# Exploring a minibinder's interface with pyridoxine 5'-phosphate synthase

The starting design was a 92-residue minibinder directed at bacterial pyridoxine 5'-phosphate synthase, an enzyme of vitamin B6 biosynthesis.

Target sequence: MAELLLGVNIDHIATLRNARGTAYPDPVQAAFIAEQAGADGITVHLREDRRHITDRDVRILRQTLDTRMNLEMAVTEEMLNIACETQPHFCCLVPEKTPGSDHRRRTGRGGPARQNARCL

Starting design: GKLSTTAVISKSDDGSTDILKITLGEDGLPAPIEATFFAPDGEFDFDFIDRVLRRFVRFMLRNFDDYDEDFDFDRYMRRLMRRIRRLIRRHQ

Computed backbone of the complex, before any changes:
Amino acid sequence: MAELLLGVNIDHIATLRNARGTAYPDPVQAAFIAEQAGADGITVHLREDRRHITDRDVRILRQTLDTRMNLEMAVTEEMLNIACETQPHFCCLVPEKTPGSDHRRRTGRGGPARQNARCL
Amino acid sequence: GKLSTTAVISKSDDGSTDILKITLGEDGLPAPIEATFFAPDGEFDFDFIDRVLRRFVRFMLRNFDDYDEDFDFDRYMRRLMRRIRRLIRRHQ
Repeated sequence: MAELLLGVNIDHIATLRNARGTAYPDPVQAAFIAEQAGADGITVHLREDRRHITDRDVRILRQTLDTRMNLEMAVTEEMLNIACETQPHFCCLVPEKTPGSDHRRRTGRGGPARQNARCL
Repeated sequence: GKLSTTAVISKSDDGSTDILKITLGEDGLPAPIEATFFAPDGEFDFDFIDRVLRRFVRFMLRNFDDYDEDFDFDRYMRRLMRRIRRLIRRHQ
């Protein structure tokens, strides 16, 4: 695998888009800017409540990123099925589902996704 | 709005890698861009960090806020990079 020196999380680009009720700012555009700047991986968190990143965002990003996708997700059947379908390069399993809270932790247990790798 | 930046330095769980996390956003809002730089040999590439952050700050200015016409980009970046260099030096 290529060395990881820069990872970029763009979840809150989607937060702003959703709050505005428009197509912009676009997480896909932000990911492109990050990769052009030198990112080696892009992190998105698909929450059960789809508060920021949506299923569409994940699908488009998986098809368009030149670098690695790190998908953060809860351990639920729905999210595990999405991860299996998406085939991200890495998964990061978040231990709690708290609205607006960032209590993400590395659990030491992988999900059923093949990329039970460490968080970016 | 006012463009704000946070910078936090830490080590990986096994202590082998220095990690610098930079967030770019507006005060009181979730940060749209969170950039994480990894230094497996303990040495950060400041020229790379500067180039990356310039791209992100320009992106923020263009896309998220109608900032003051008098915004001094070069001055902002000099102050930001000075702060980052100090943070890393203290960590070492």

All structures here were predicted, and every change in binding was judged by a computational model rather than measured.

The binder's third strand lay alongside a target strand, with E34, T36 and F38 forming backbone hydrogen bonds to target N9, G7 and L5. Its first helix covered the adjoining, largely hydrophobic surface: F48 and V52 met target L6, R55 met A37, F56 met V8, I33 and A34, and F59 met I13, A30 and I33. Binder P30, P32 and F64 rested against target H12, I13 and L16, respectively.

Each candidate carried one or more binder mutations and was compared with the best design so far.

## 1. F38Y

F38Y was predicted to be neutral. The tyrosine kept the backbone hydrogen bond and packing with target L5 but lost contact with L4. Backbone pairing does not directly involve the ring, which may explain the tolerance. The starting design stayed in place.

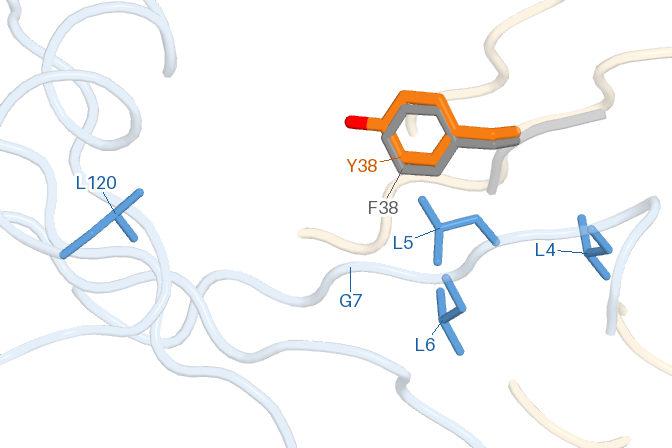
F38Y near target L4, L5 and L6, with the old side chain gray, the new one orange and target residues blue. Throughout, dashed lines are the polar contacts of just the one model drawn; the description keeps to bonds found in a majority of the models.

## 2. D13N + E34P + V52I + F64L

The prediction for D13N + E34P + V52I + F64L was strongly deleterious, and no reliable binding arrangement emerged. Binder E34 had paired with target N9, and proline lacks the amide hydrogen that strand pairing uses. That made E34P a plausible culprit, though the combination could not establish it.

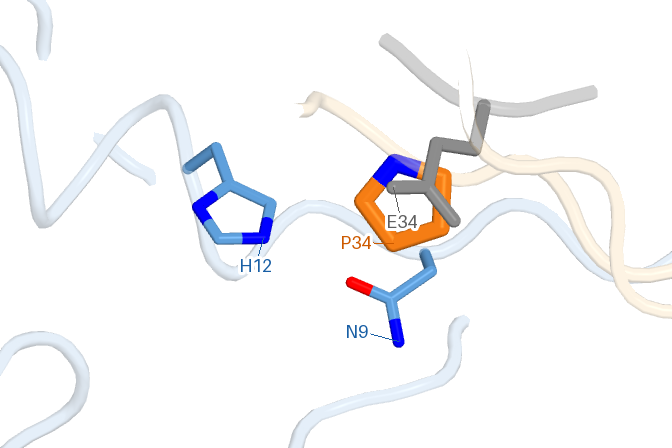
E34P beside target N9 and H12.

## 3. F59W

F59W came out neutral in the prediction and was not kept. Tryptophan covered the same target residues as phenylalanine, I13, A30 and I33, while binder E34 gained packing against target N9. This helix position apparently had room for a larger ring, without a clear reward for it.

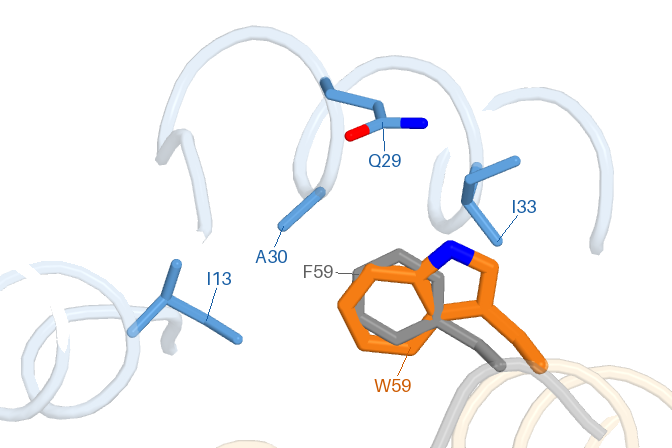
F59W among target I13, Q29, A30 and I33.

## 4. V52A + R55I + F56D + F59L

Together, V52A + R55I + F56D + F59L were predicted to be highly deleterious. The binder could no longer be placed with confidence. All four mutations altered the helix face that met the target. Shrinking positions 52 and 59 probably weakened packing, and F56D aimed a charge at hydrophobic target V8, I33 and A34, but their separate costs were unknown.

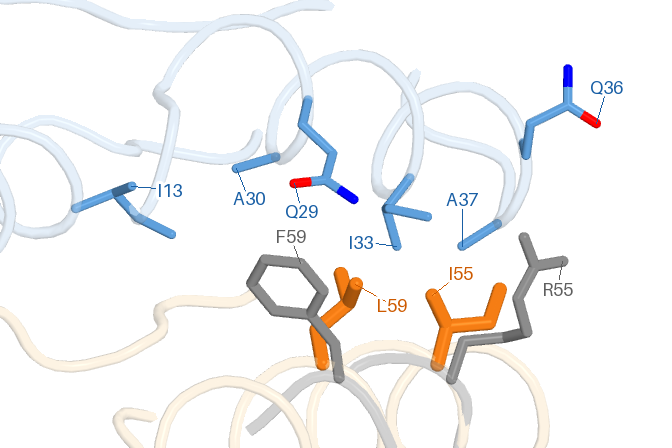
F59L and R55I overlaid on the earlier design's pose, near target I13, A30, I33 and A37.

## 5. E34F

E34F alone was predicted to be strongly deleterious. The backbone hydrogen bond to target N9 survived, and the ring even added packing there, so the contacts did not explain the penalty. A bulky hydrophobic group may have been a poor neighbor for polar target N9 and H12.

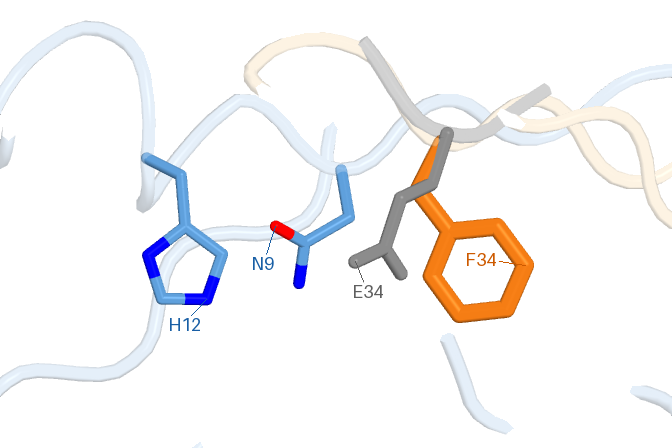
E34F next to target N9 and H12.

## 6. P32A + E34D + F56V + F64M

A large deleterious effect was predicted for P32A + E34D + F56V + F64M. Binder D34 still paired with target N9, but A32 only grazed I13, V56 lost its hold on the target, and M64 left L16. Binder P30 also lost target H12. A new salt bridge from binder D65 to target R20 apparently could not offset such widespread thinning of the interface.

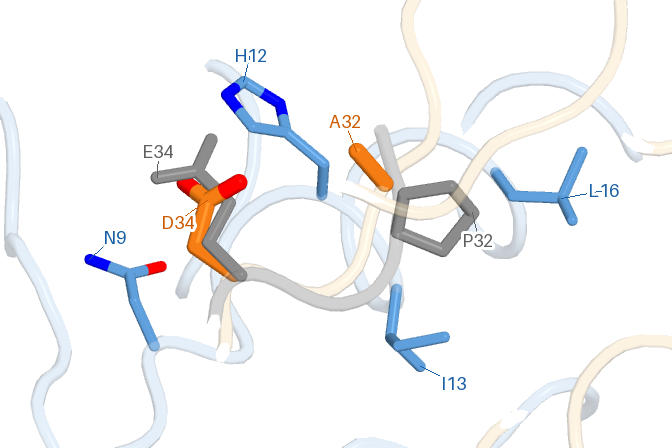
P32A and E34D with target N9, H12, I13 and L16.

## 7. F64M

By itself, F64M was predicted to be neutral and was set aside. The loop residue gave up packing on target L16 and only brushed R20, while binder D65 again formed a salt bridge with R20. These changes may have balanced, suggesting that the previous candidate's penalty involved its other mutations.

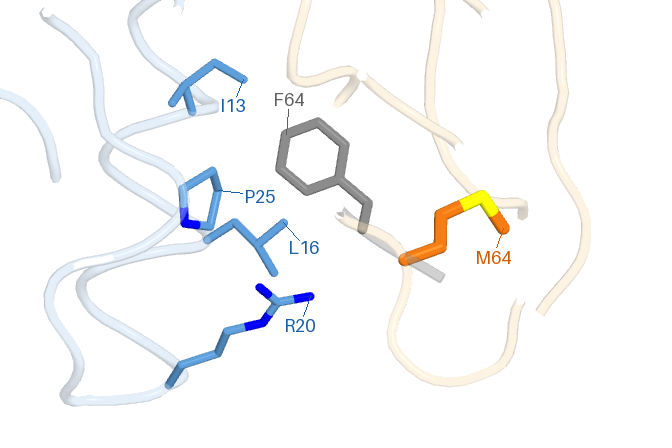
F64M near target I13, L16, R20 and P25.

## 8. V52I

V52I was predicted to be severely deleterious. Isoleucine contacted target L6 and A37 just as valine had, leaving no lost contact to blame. One extra methylene may have crowded a snug spot between the binder helix and the target. This mutation could therefore also have contributed to candidate 2's result.

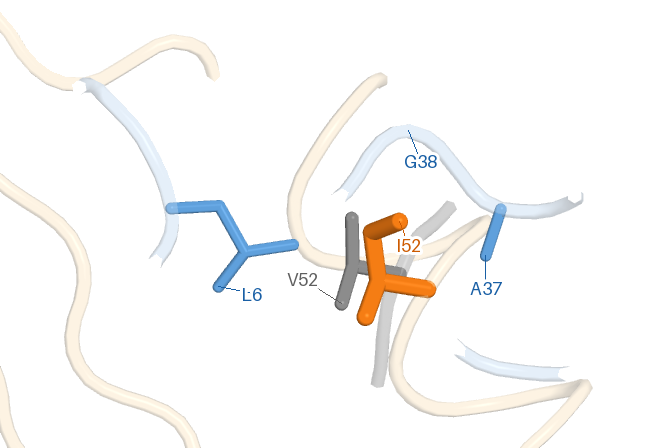
V52I against target L6, A37 and G38.

## 9. P32S

P32S was predicted to be beneficial and became the best design so far. Serine touched target I13 more lightly than proline had, but its neighbors gained: binder P30 moved from target H12 to T15, A31 met L16, and E34 packed against N9. Binder F56 lost contact with target I33. Removing proline's rigid ring plausibly let the start of the strand settle more comfortably.

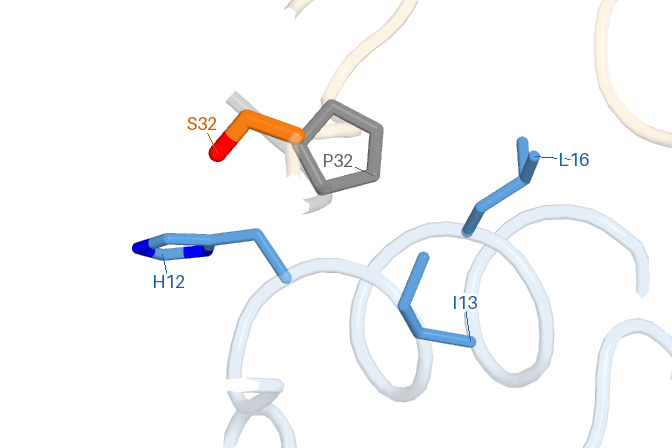
P32S beside target H12, I13 and L16.

## 10. F38L + F48K + F56L + N63Q

The net prediction for F38L + F48K + F56L + N63Q was neutral, so the P32S design stood. Binder L38 kept its pairing with target L5, K48 only skimmed L6, G38 and D40, and L56 retained A34 but lost V8. Binder Q63 preserved asparagine's contacts with target R20 and P25. Meanwhile, binder I33 shifted from target I13 to V8 and I10, perhaps compensating for the lost aromatic packing.

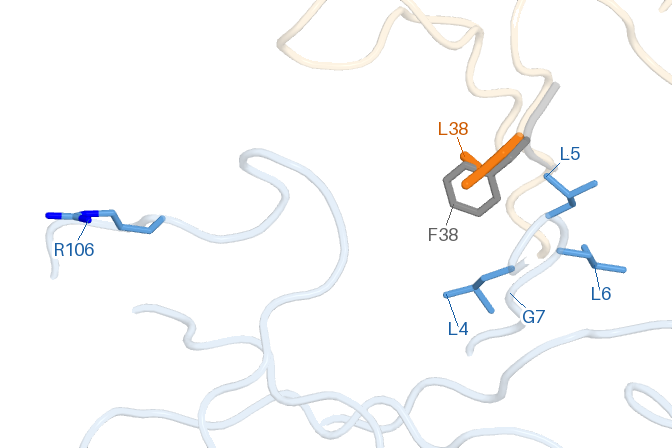
F38L near target L4, L5, L6 and G7.

## 11. A35L + F56M + F59W + F64L

The combination A35L + F56M + F59W + F64L was predicted to be beneficial, and all four mutations joined P32S in the best design so far. Where alanine had scarcely reached the target, L35 packed against L6 and V8. Binder M56 exchanged target V8 for I33 while keeping A34, W59 held the existing aromatic site, and L64 added target P25 to L16. Binder L29 also gained target L16, although N63 lost its hydrogen bond to R20.

Better hydrophobic filling between the binder's strand and helix was a reasonable explanation. No single mutation could take the credit, and F59W had earlier been neutral alone.

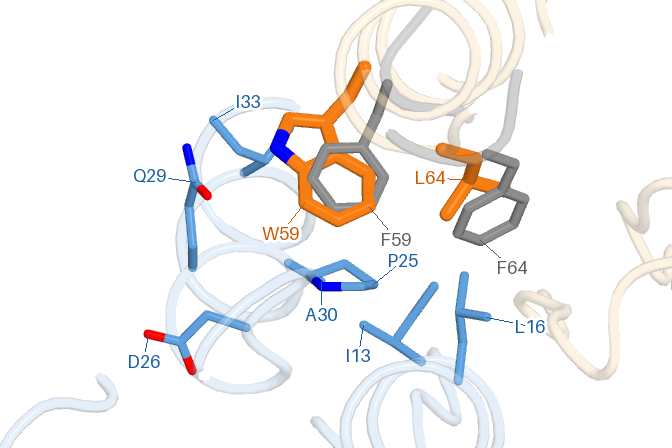
F59W and F64L with target I13, L16, P25, Q29, A30 and I33.

## 12. T36V

T36V had a neutral predicted effect and was not adopted. Valine, similar in shape to threonine and well suited to strands, kept the backbone hydrogen bond to target G7, so the hydroxyl seemed dispensable. A backbone hydrogen bond between binder S32 and target H12, present in the best design so far, disappeared without evident cost.

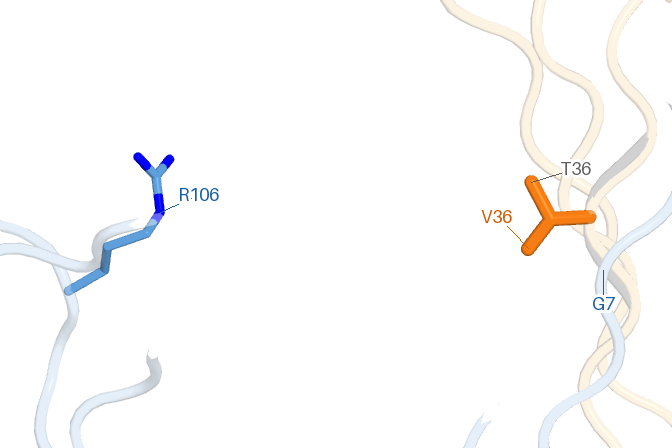
T36V near target G7 and R106.

## 13. D65G

The model predicted D65G to be neutral, leaving the best design so far unchanged. Glycine removed both the packing and the salt bridge with target R20. Ion pairs on loops often contribute little because water competes for both charges, and that may have applied here.

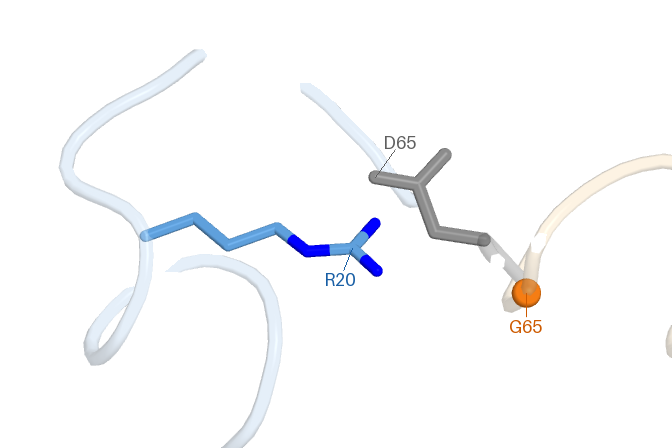
D65G opposite target R20.

## 14. L35F

For L35F, the prediction was neutral, and leucine was retained. Phenylalanine packed against the same target residues, L6 and V8, while binder S32 lost its hydrogen bond to target H12. The site seemed to accept either an aliphatic or an aromatic hydrophobic side chain.

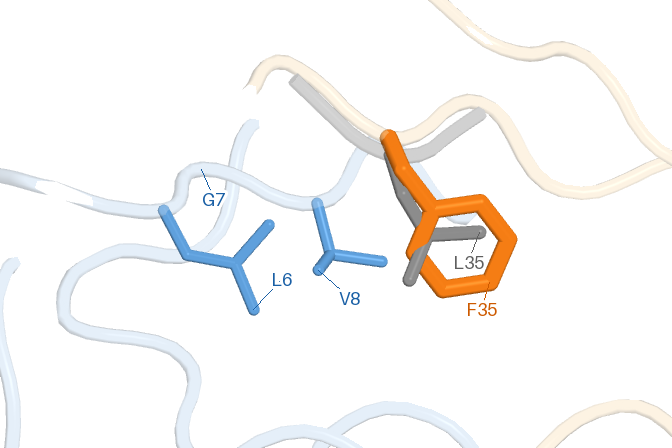
L35F against target L6, G7 and V8.

## 15. A31P + R55A + M56Y + W59F

A31P + R55A + M56Y + W59F proved strongly deleterious in the prediction. Binder P31 and F59 kept their predecessors' contacts, and Y56 added packing on target V8 and hydrogen bonds to the backbone of A30 and A34. However, A55 no longer reached target A37, and binder L29, S32 and L64 lost contacts with L16, H12 and P25, respectively. Proline may have strained the strand, or tyrosine may have disturbed the helix's fit, but neither was tested alone.

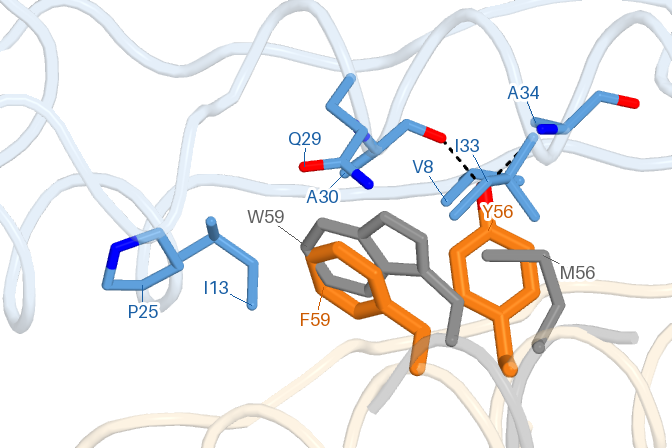
M56Y and W59F among target V8, I13, A30, I33 and A34.

## 16. S32D + F37Q + P40E + F48G

With S32D + F37Q + P40E + F48G, the predicted effect was markedly deleterious. The binder shifted: Q37 and G48 made only glancing contact with target L6, E40 left L5, and D32 packed on H12 without the backbone hydrogen bond. Removing both aromatic rings from around target L6 probably loosened this end of the interface, and glycine may also have destabilized the binder helix.

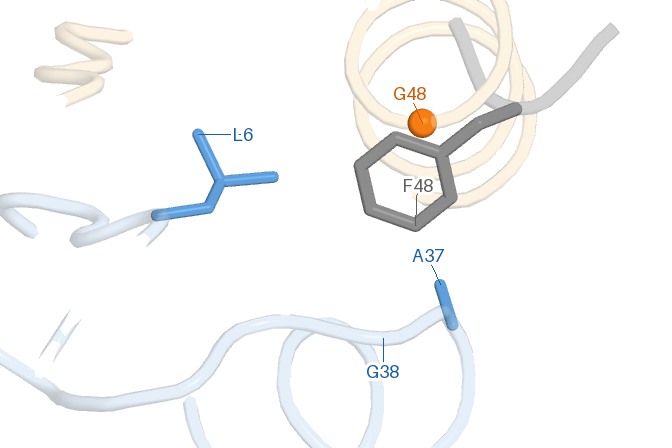
F48G near target L6, A37 and G38.

## 17. A31Q + T36L + F38M + V52W

The set A31Q + T36L + F38M + V52W was predicted to be highly deleterious and yielded no trustworthy placement of the binder. Given the result for isoleucine, tryptophan at position 52 was a likely source of crowding against target L6 and A37. The three strand mutations could have contributed as well.

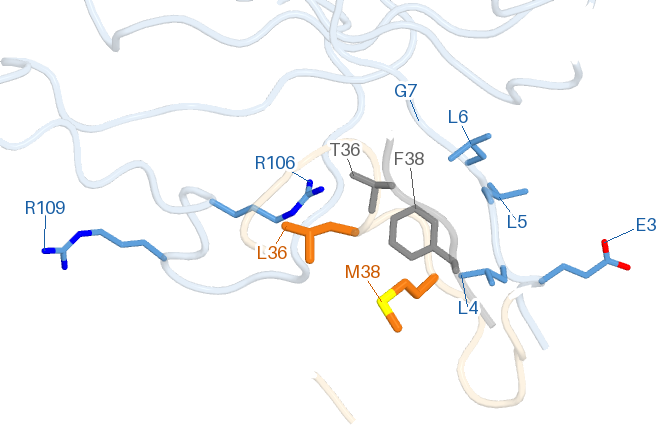
F38M and T36L near target L4, L5, L6, G7 and R106.

## 18. L29F + E34Q + P40K + R55D

The modelled outcome of L29F + E34Q + P40K + R55D was strongly deleterious. The binder adopted a different pose, with Q34 pairing to target G7 instead of N9 and hydrogen bonding to T43. Binder F29 left target L16, while K40 and D55 made no lasting contact. The original strand alignment appeared to have been lost, though the responsible mutation was unclear.

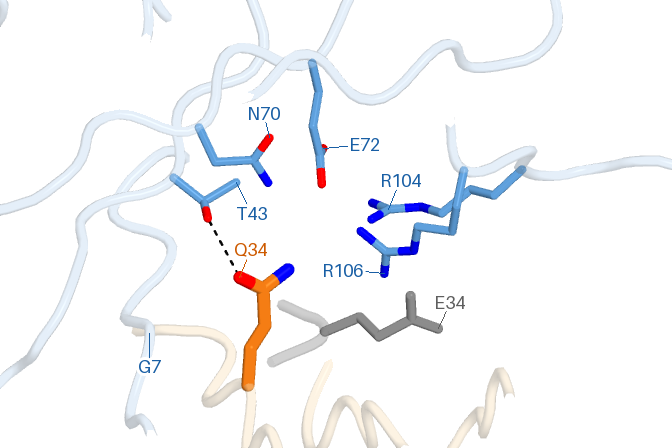
E34Q with the old binder overlaid on the new pose, near target G7, T43, N70 and E72.

## 19. I33S

Binder mutation I33S was predicted to be severely deleterious, with no dependable pose remaining. The isoleucine had packed against target I13. A small polar serine presumably removed a hydrophobic anchor, and it may also have weakened the strand, since isoleucine favors that conformation.

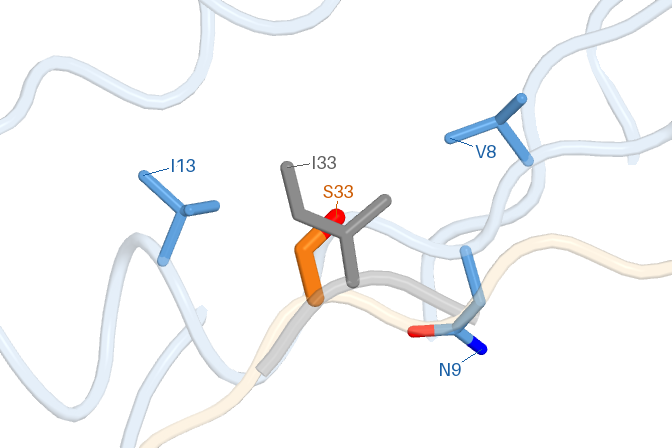
Binder I33S beside target V8, N9 and I13.

## The final design and what the target favors

Candidate 11 was the best overall, carrying P32S + A35L + F56M + F59W + F64L. It was predicted to bind far better than the starting design, through a confidently modelled interface.

Final design: GKLSTTAVISKSDDGSTDILKITLGEDGLPASIELTFFAPDGEFDFDFIDRVLRRMVRWMLRNLDDYDEDFDFDRYMRRLMRRIRRLIRRHQ

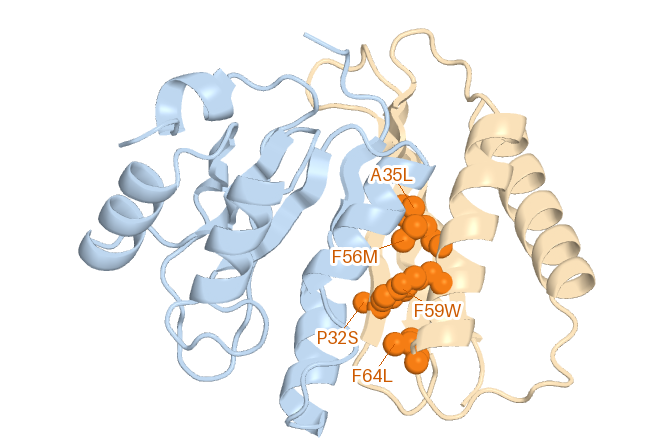
The final complex, with the target pale blue, the binder pale orange and side chains that differ from the start as orange spheres.

The predictions favored a binder strand paired through positions 34, 36 and 38 with target N9, G7 and L5, supported by hydrophobic packing. Along that strand, they favored serine over proline at 32, isoleucine against target I13 at 33, and leucine or phenylalanine against L6 and V8 at 35. Glutamate was the safest choice at 34, although only phenylalanine was tested there alone.

On the binder helix, they favored valine at 52, a sizable hydrophobic residue such as methionine at 56, and an aromatic ring at 59 over target I13, A30 and I33. Binder F37 and R55 were best left in place, though the evidence came only from combined mutations. Positions 36, 38, 48 and 64 tolerated some variation, and the salt bridge from binder D65 to target R20 appeared optional.

The predictions argued most directly against extra bulk at binder position 52, an aromatic ring at 34 and a small polar residue at 33. More tentatively, they discouraged new prolines in the pairing strand and stripping hydrophobic cover from target L6, V8 or I13.